Scientist: The target is a sulfate transporter from Actinotalea, or possibly one domain of it: MELQPATGVDPPAVDLDPTPGGAAVGPPPLPPAQPVPVESVPSVDEFAGSVTVTRQDDHVVVLLVGEIDVEMKDELFDALQEAARHGVAVRVDCGAVTFIDSTGISGLAWLANLAAEVPCLVAVPPVMYELLQLTGMDHVFRFAT

The starting design is a 66-residue minibinder: SVEESLERLASIIENAKNYPSPDDFLDAIREEIEKMSEEEAFKVFEEAKKQGLGSVAFFLYAYLLN

Here is the predicted structure of the unmutated complex.
């Protein structure tokens, strides 16, 4: 049985439209049609999500922003491991999280087993808290507003 | 058995620091869960919740429901 959190469908976002456009007999040479937008490099997605680790005097803050999902797996887990390596209390600021899936929660579970003390989840959005409750993870963390 | 499966999952989680990478840890969890039938996995999930082993319950939930 393969429980794959595969994102399900990968909408084939793209239409290349390389078509034809080729060899028109053009009056004036047009400036190159805008190549597909500047973001022909796939957007690195400034809205996908971010994680930041900041050491304070006696604790570390892990700030989560945006969508915390499989796209962020490596960045998320690396940051959480870094936070735990400080060996002090860890607070995870969840107030700017707009979406979190099983990858994100897996990272928090990973943190709970690495950290020196029970981590504190700060400002957890209601939908995120409901997911934690569903699985009993609400007993794994402390919570603050 | 349910108890043995629970103990193995809990052990992987307790030794999370010993995995070379998060992917190795997650793979170990996945491999252990994949050995269970769906019925056994559900029983282990319920027992983990009963014992307060939230991390074990979470990983089972994530793999059973996704």
């Amino acid at each position: 049985m393969e429980l794959q959190p595969a994102t399900g469908v990968d909408p084939p976002a793209v239409d290349l439209d390389p078509t034809p456009g080729g060899a028109a007999v053009g009056p004036p040479p047009l400036p190159p049609a805008q190549p597909v937008p500047v973001e022909s490099v796939p957007s690195v997605d400034e809205f996908a999500g971010s994680v930041t680790v900041t050491r304070q005097d006696d604790h570390v803050v892990v700030l989560l922003v945006g969508e915390i999902d499989v796209e962020m797996k490596d960045e998320l887990f690396d940051a959480l491991q870094e936070a735990a390596r400080h060996g002090v209390a860890v607070r995870v600021d969840c107030g700017a999280v707009t979406f979190i899936d099983s990858t994100g929660i897996s990272g928090l579970a990973w943190l709970a087993n690495l950290a020196a003390e029970v981590p504190c989840l700060v400002a957890v959005p209601p939908v995120m808290y409901e997911l934690l409750q569903l699985t009993g993870m609400d007993h794994v963390f402390r919570f603050a507003t | 058995s349910v108890e043995e499966s629970l103990e193995r999952l809990a052990s992987i989680i307790e030794n999370a620091k010993n995995y070379p990478s998060p992917d190795d840890f997650l793979d170990a969890i996945r491999e252990e869960i994949e050995k269970m039938s769906e019925e056994e996995a559900f029983k282990v999930f319920e027992e983990a919740k009963k014992q307060g082993l939230g991390s074990v319950a979470f990983f089972l939930y994530a793999y059973l429901l996704n």

Where do they meet?

Colleague: On a mostly helical patch. Binder A16, P22 and F25 surround target W110, while binder F58 lies against target S102, I105, S106, T135 and M137. Structures and outcomes here all come from prediction, with no lab measurement. Each mutant is compared with the reference, the best design so far.

Scientist: Is binding diminished in the L26M+L64R mutant?

Colleague: No, it is predicted to be about the same. Binder M26 keeps leucine's contact with target F77 and also reaches S106, while position 64 makes no lasting contact either way. Neither mutation is kept.

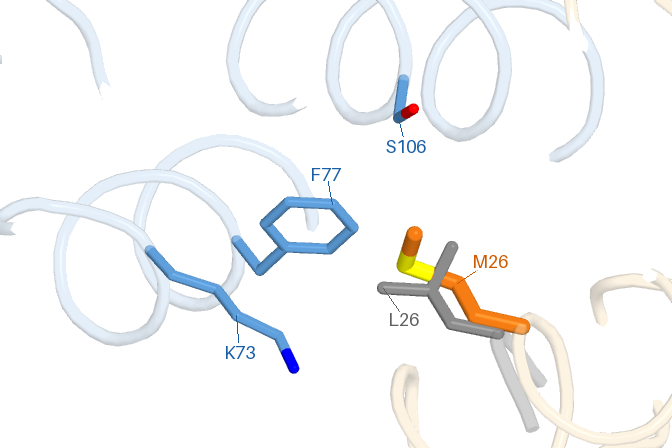
L26M with target K73, F77 and S106; close-ups show the old side chain in gray, the new in orange and target residues in blue. Only one of the repeated predictions is pictured each time, with dashes for its possible hydrogen bonds; the text counts only contacts that most of the models share.

Scientist: Up, down or flat: binding after K17P?

Colleague: Down, by prediction, so K17 stays. This binder lysine rests against target L114, and the mutant cannot be placed reliably. Proline lacks the backbone NH that helices use for hydrogen bonding, so it may distort helix 1.

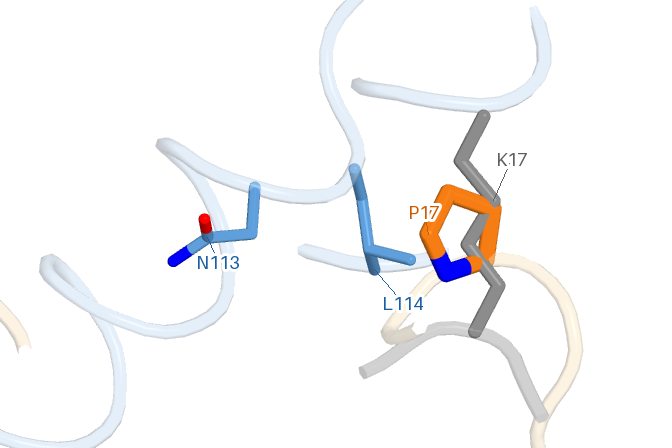
K17P with target N113 and L114.

Scientist: Is P22E+F25L likely to hurt the interaction?

Colleague: Yes, it is expected to, and both are dropped. Binder P22 touches target F77 and W110, and binder F25 also meets W110. The mutant's placement is uncertain, but adding charge and removing a ring may suit this aromatic patch poorly.

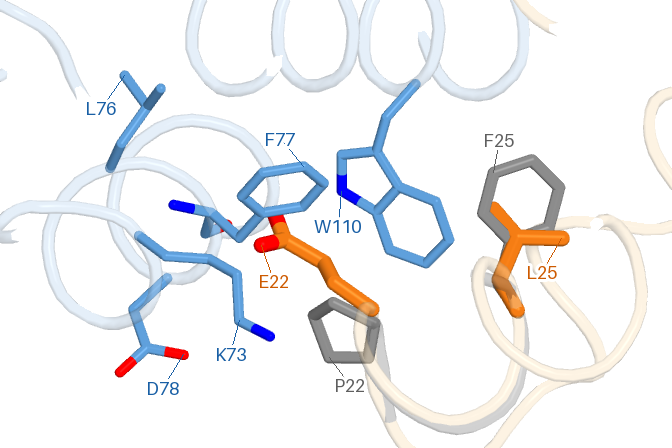
P22E+F25L laid onto the earlier pose, with target K73, L76, F77, D78 and W110.

Scientist: Does A57H diminish binding?

Colleague: No, predicted binding is about level, though the mutant's pose is doubtful. Binder A57 only grazes target T135, and what histidine does there is unclear. The reference stands.

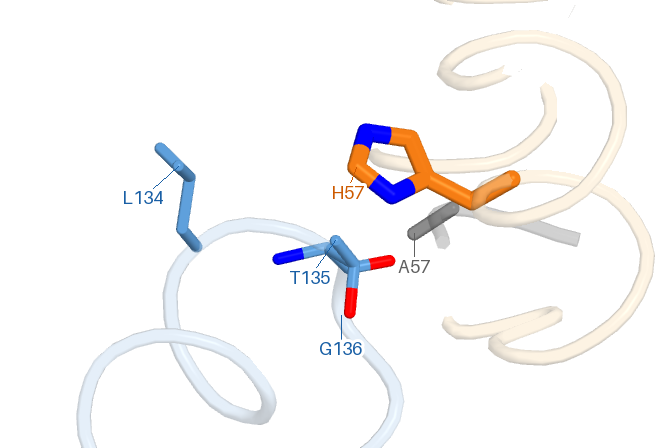
A57H with target L134, T135 and G136.

Scientist: And after A57E: up, down or flat?

Colleague: Down in the prediction, again without a dependable pose, so it is discarded. Since the bulky histidine is tolerated, the trouble may be negative charge near target T135 more than size.

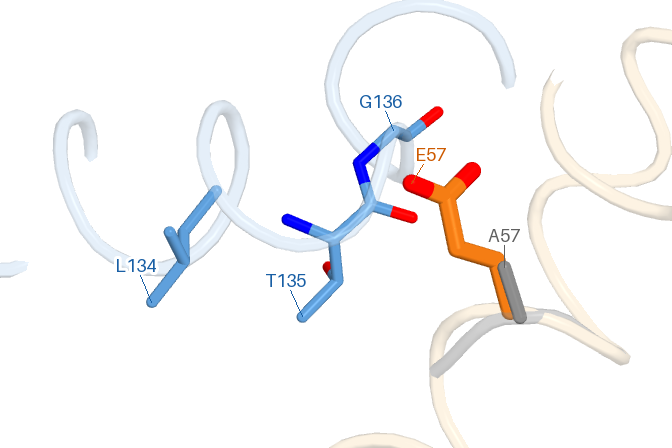
A57E laid onto the earlier pose, with target L134, T135 and G136.

Scientist: Would D23A+L64F hurt the interaction?

Colleague: Yes, modelled binding weakens, and neither is kept. Alanine cannot form binder D23's salt bridge to target K73, while binder L64 has no stable contact to lose. The missing charge is a plausible cause, but the mutations come together and the new pose is unreliable.

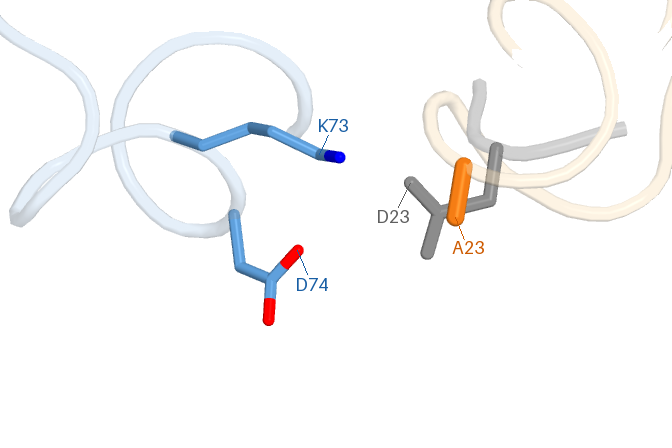
D23A with target K73 and D74.

Scientist: Is binding diminished with N15G+L65N?

Colleague: No, it is predicted to be greatly enhanced, and this becomes the reference. The binder shifts on the target, yet neither position holds a steady contact before or after, so their contacts don't explain the gain.

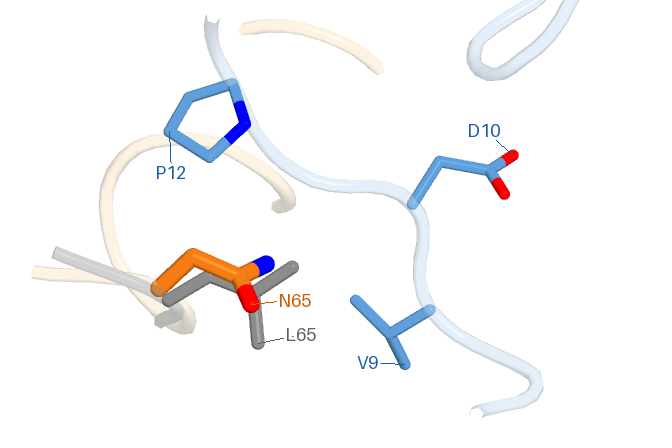
L65N with target V9, D10 and P12, the old binder laid onto the new pose.

Scientist: Which way does binding go after Y61F?

Colleague: It is computed as flat, so Y61 stays. The pose moves, but either ring lies against target T135, suggesting that the tyrosine hydroxyl adds little.

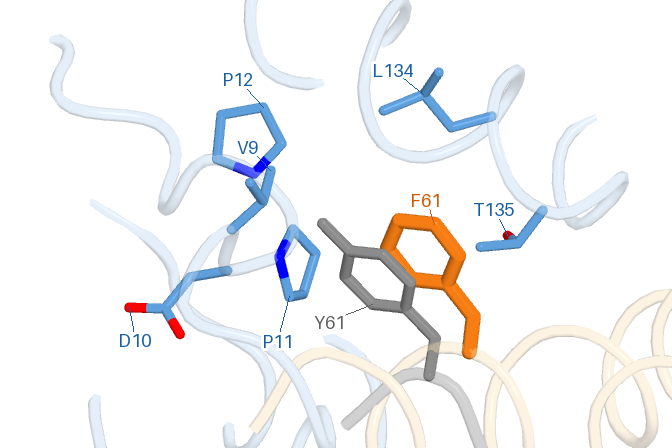
Y61F with target V9, D10, P11, P12, L134 and T135.

Scientist: Is I13V+A57S likely to hurt?

Colleague: No, it is predicted to help, and both enter the reference. Binder position 13 just brushes target N113 either way. Binder S57 replaces alanine's glancing contact with a hydrogen bond to the backbone of target T135, and binder F58 gains a backbone-to-backbone bond with the same residue. A small hydroxyl side chain may fit where histidine and glutamate bring no gain, though serine's effect isn't isolated.

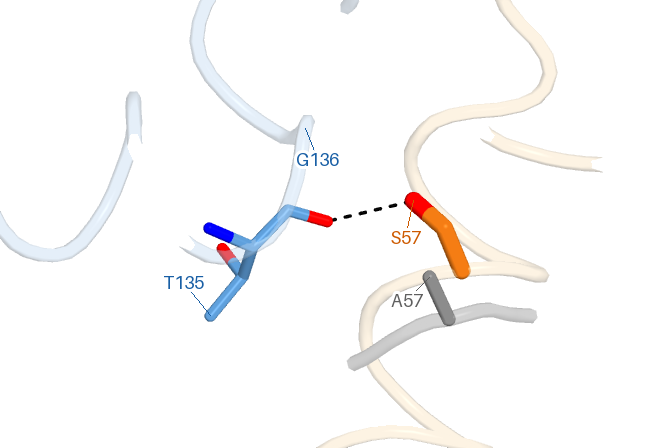
A57S with target T135 and G136.

Scientist: Does the E39L+L64V mutant show diminished binding?

Colleague: Yes, in the model, so the reference holds. Binder E39 sits against target L3, and binder L64 skims target P5. Neither replacement keeps its contact, so the target's N-terminal stretch may contribute something.

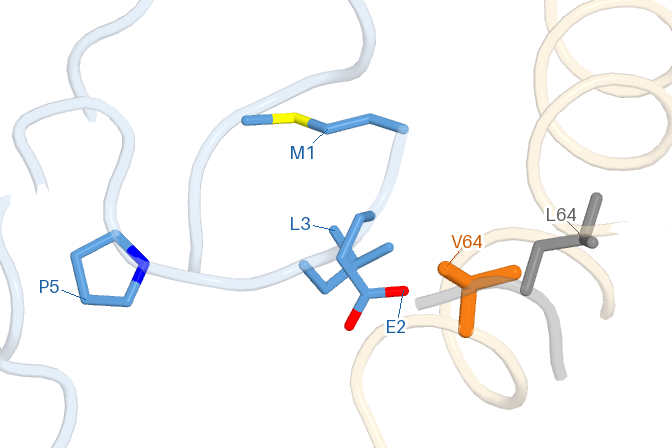
L64V with target M1, E2, L3 and P5.

Scientist: Up, down or flat after E38R+Y61F?

Colleague: Flat, as predicted binding goes, and neither carries forward. Binder position 38 loses a faint contact with target P5. Binder F61 keeps target L134 and T135 but gives up tyrosine's contact with target P12 and its hydrogen bond to the D10 backbone. Those extras appear dispensable.

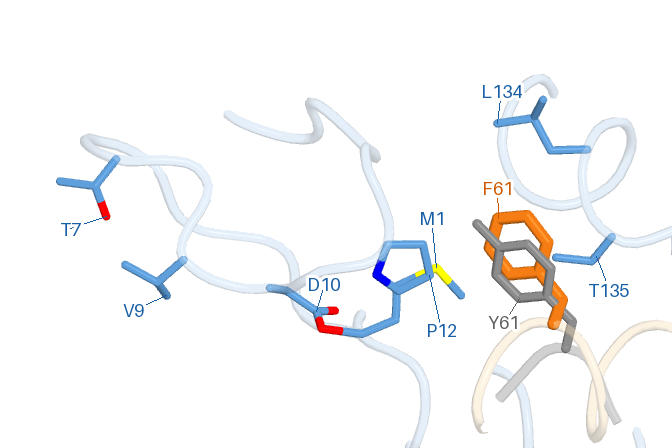
Y61F with target M1, T7, V9, D10, P12, L134 and T135.

Scientist: Should I expect V13F+L60A to hurt the interaction?

Colleague: Yes, the predicted loss is large, and both are dropped. Binder F13 presses on target N113, which valine only brushes, while binder position 60 has no steady target contact in either form. The pose shifts, binder A16 loses target W110 and N113, and binder F58 loses its backbone bond to target T135. The larger ring may push the partners out of register, or trimming L60 may loosen the binder's fold.

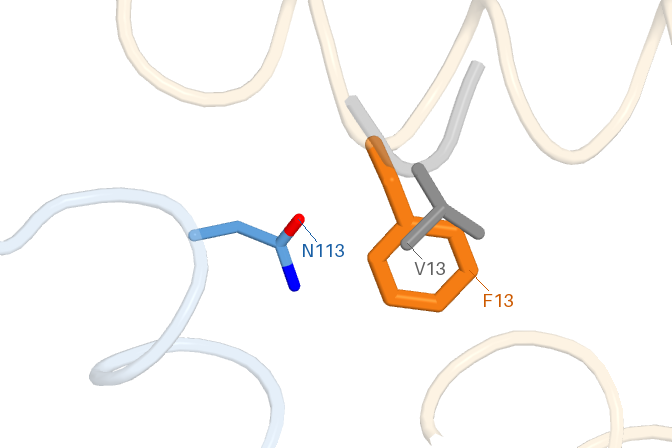
V13F with target N113.

Scientist: Is binding diminished by F25W?

Colleague: No, modelled binding is enhanced, making this the reference. Binder W25 keeps phenylalanine's contact with target W110 and adds A109, while binder A16 gains target L114. The broader indole ring probably fills this hydrophobic patch more completely.

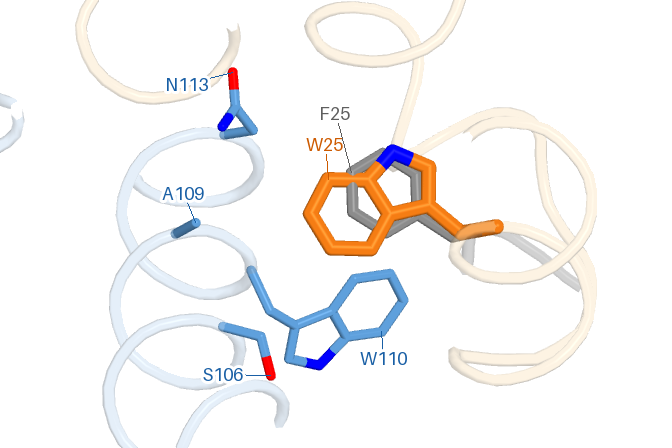
F25W with target S106, A109, W110 and N113.

Scientist: Does A16K move binding up or down, or leave it flat?

Colleague: Sharply down in the prediction, so A16 stays. This binder alanine nestles among target W110, N113 and L114, whereas lysine scarcely reaches N113. Binder K17 also loses target L114, and binder S55 loses its hydrogen bond to target N113. The space seems too tight for a long, charged side chain.

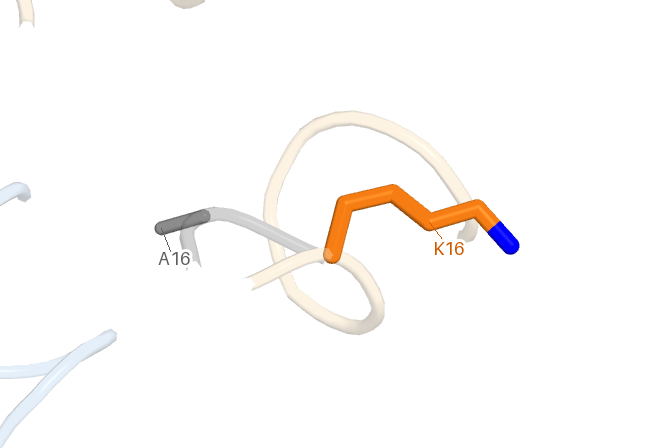
A16K, with the old binder laid onto the new pose.

Scientist: Is D23G+W25Y likely to do harm?

Colleague: Yes, weaker binding is expected, and the reference is unchanged. Binder G23 loses the salt bridge to target K73, though it also removes a like charge near target D74. Binder Y25 retains target W110 but not A109. Either loss could matter, as could glycine's flexibility in helix 2.

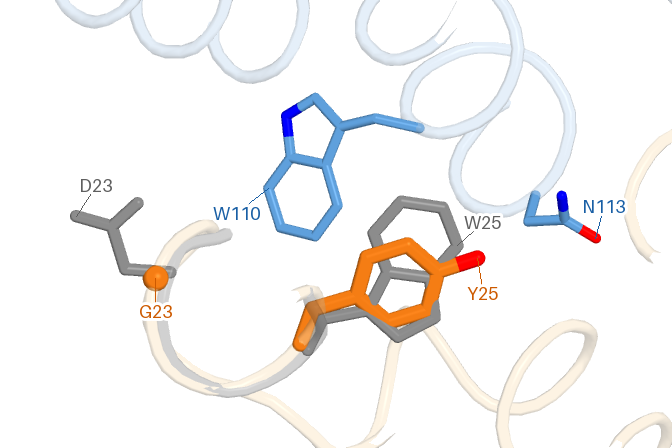
D23G+W25Y with target W110 and N113, the old binder laid onto the new pose.

Scientist: Is binding diminished in F45D+S55A?

Colleague: Yes, it is predicted to fall steeply, and neither is kept. Binder D45 loses phenylalanine's light contacts with target L134 and T135. Binder A55 trades serine's hydrogen bond to target N113 for faint contacts with A109, N113, M137 and V140. Binder K49 also leaves target G136, and binder S57 loses its bond to target T135. The missing hydroxyl, the new charge or both may be responsible.

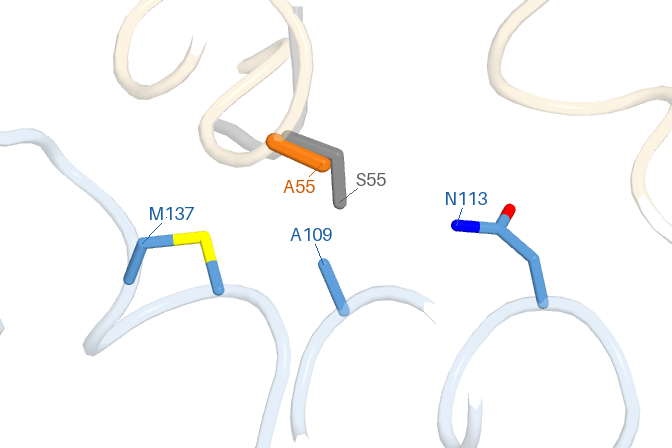
S55A with target A109, N113 and M137, the old binder laid onto the new pose.

Scientist: Which design is best overall?

Colleague: The one carrying I13V+N15G+F25W+A57S+L65N, predicted to bind far better than the start, with a confidently modelled interface: SVEESLERLASIVEGAKNYPSPDDWLDAIREEIEKMSEEEAFKVFEEAKKQGLGSVSFFLYAYLNN

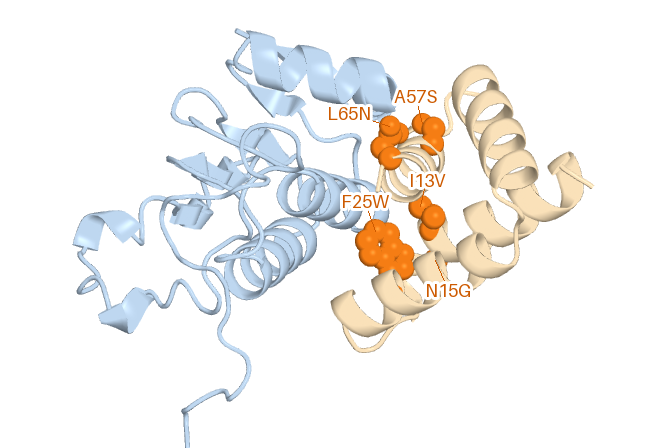
The whole final complex, with the target pale blue, the binder pale orange and side chains that differ from the start as orange spheres.

Scientist: What does this target want from a binder?

Colleague: The predictions favor close hydrophobic packing around target W110, with tryptophan at binder position 25 and a small alanine at 16. Nearby, binder P22 and L26 cover target F77, and binder K17 meets target L114. In helix 4, the binder's F58, F59 and Y61 rings together cover a surface including target S106, A109, L134 and T135. Phenylalanine serves about equally at 61, while 58 and 59 are untested.

They also favor a few well-placed polar groups: binder S55 for target N113, binder S57 for the target T135 backbone, and binder D23 for target K73, although the support for each comes from paired mutations. Binder G15 and N65 are favored as a pair, for unclear reasons.

They argue against lysine at binder position 16, proline at 17 and glutamate at 57. Less certainly, because other mutations accompany them, they discourage a bulky ring at 13, acidic residues at 22 or 45, and a smaller side chain at 25 or 60.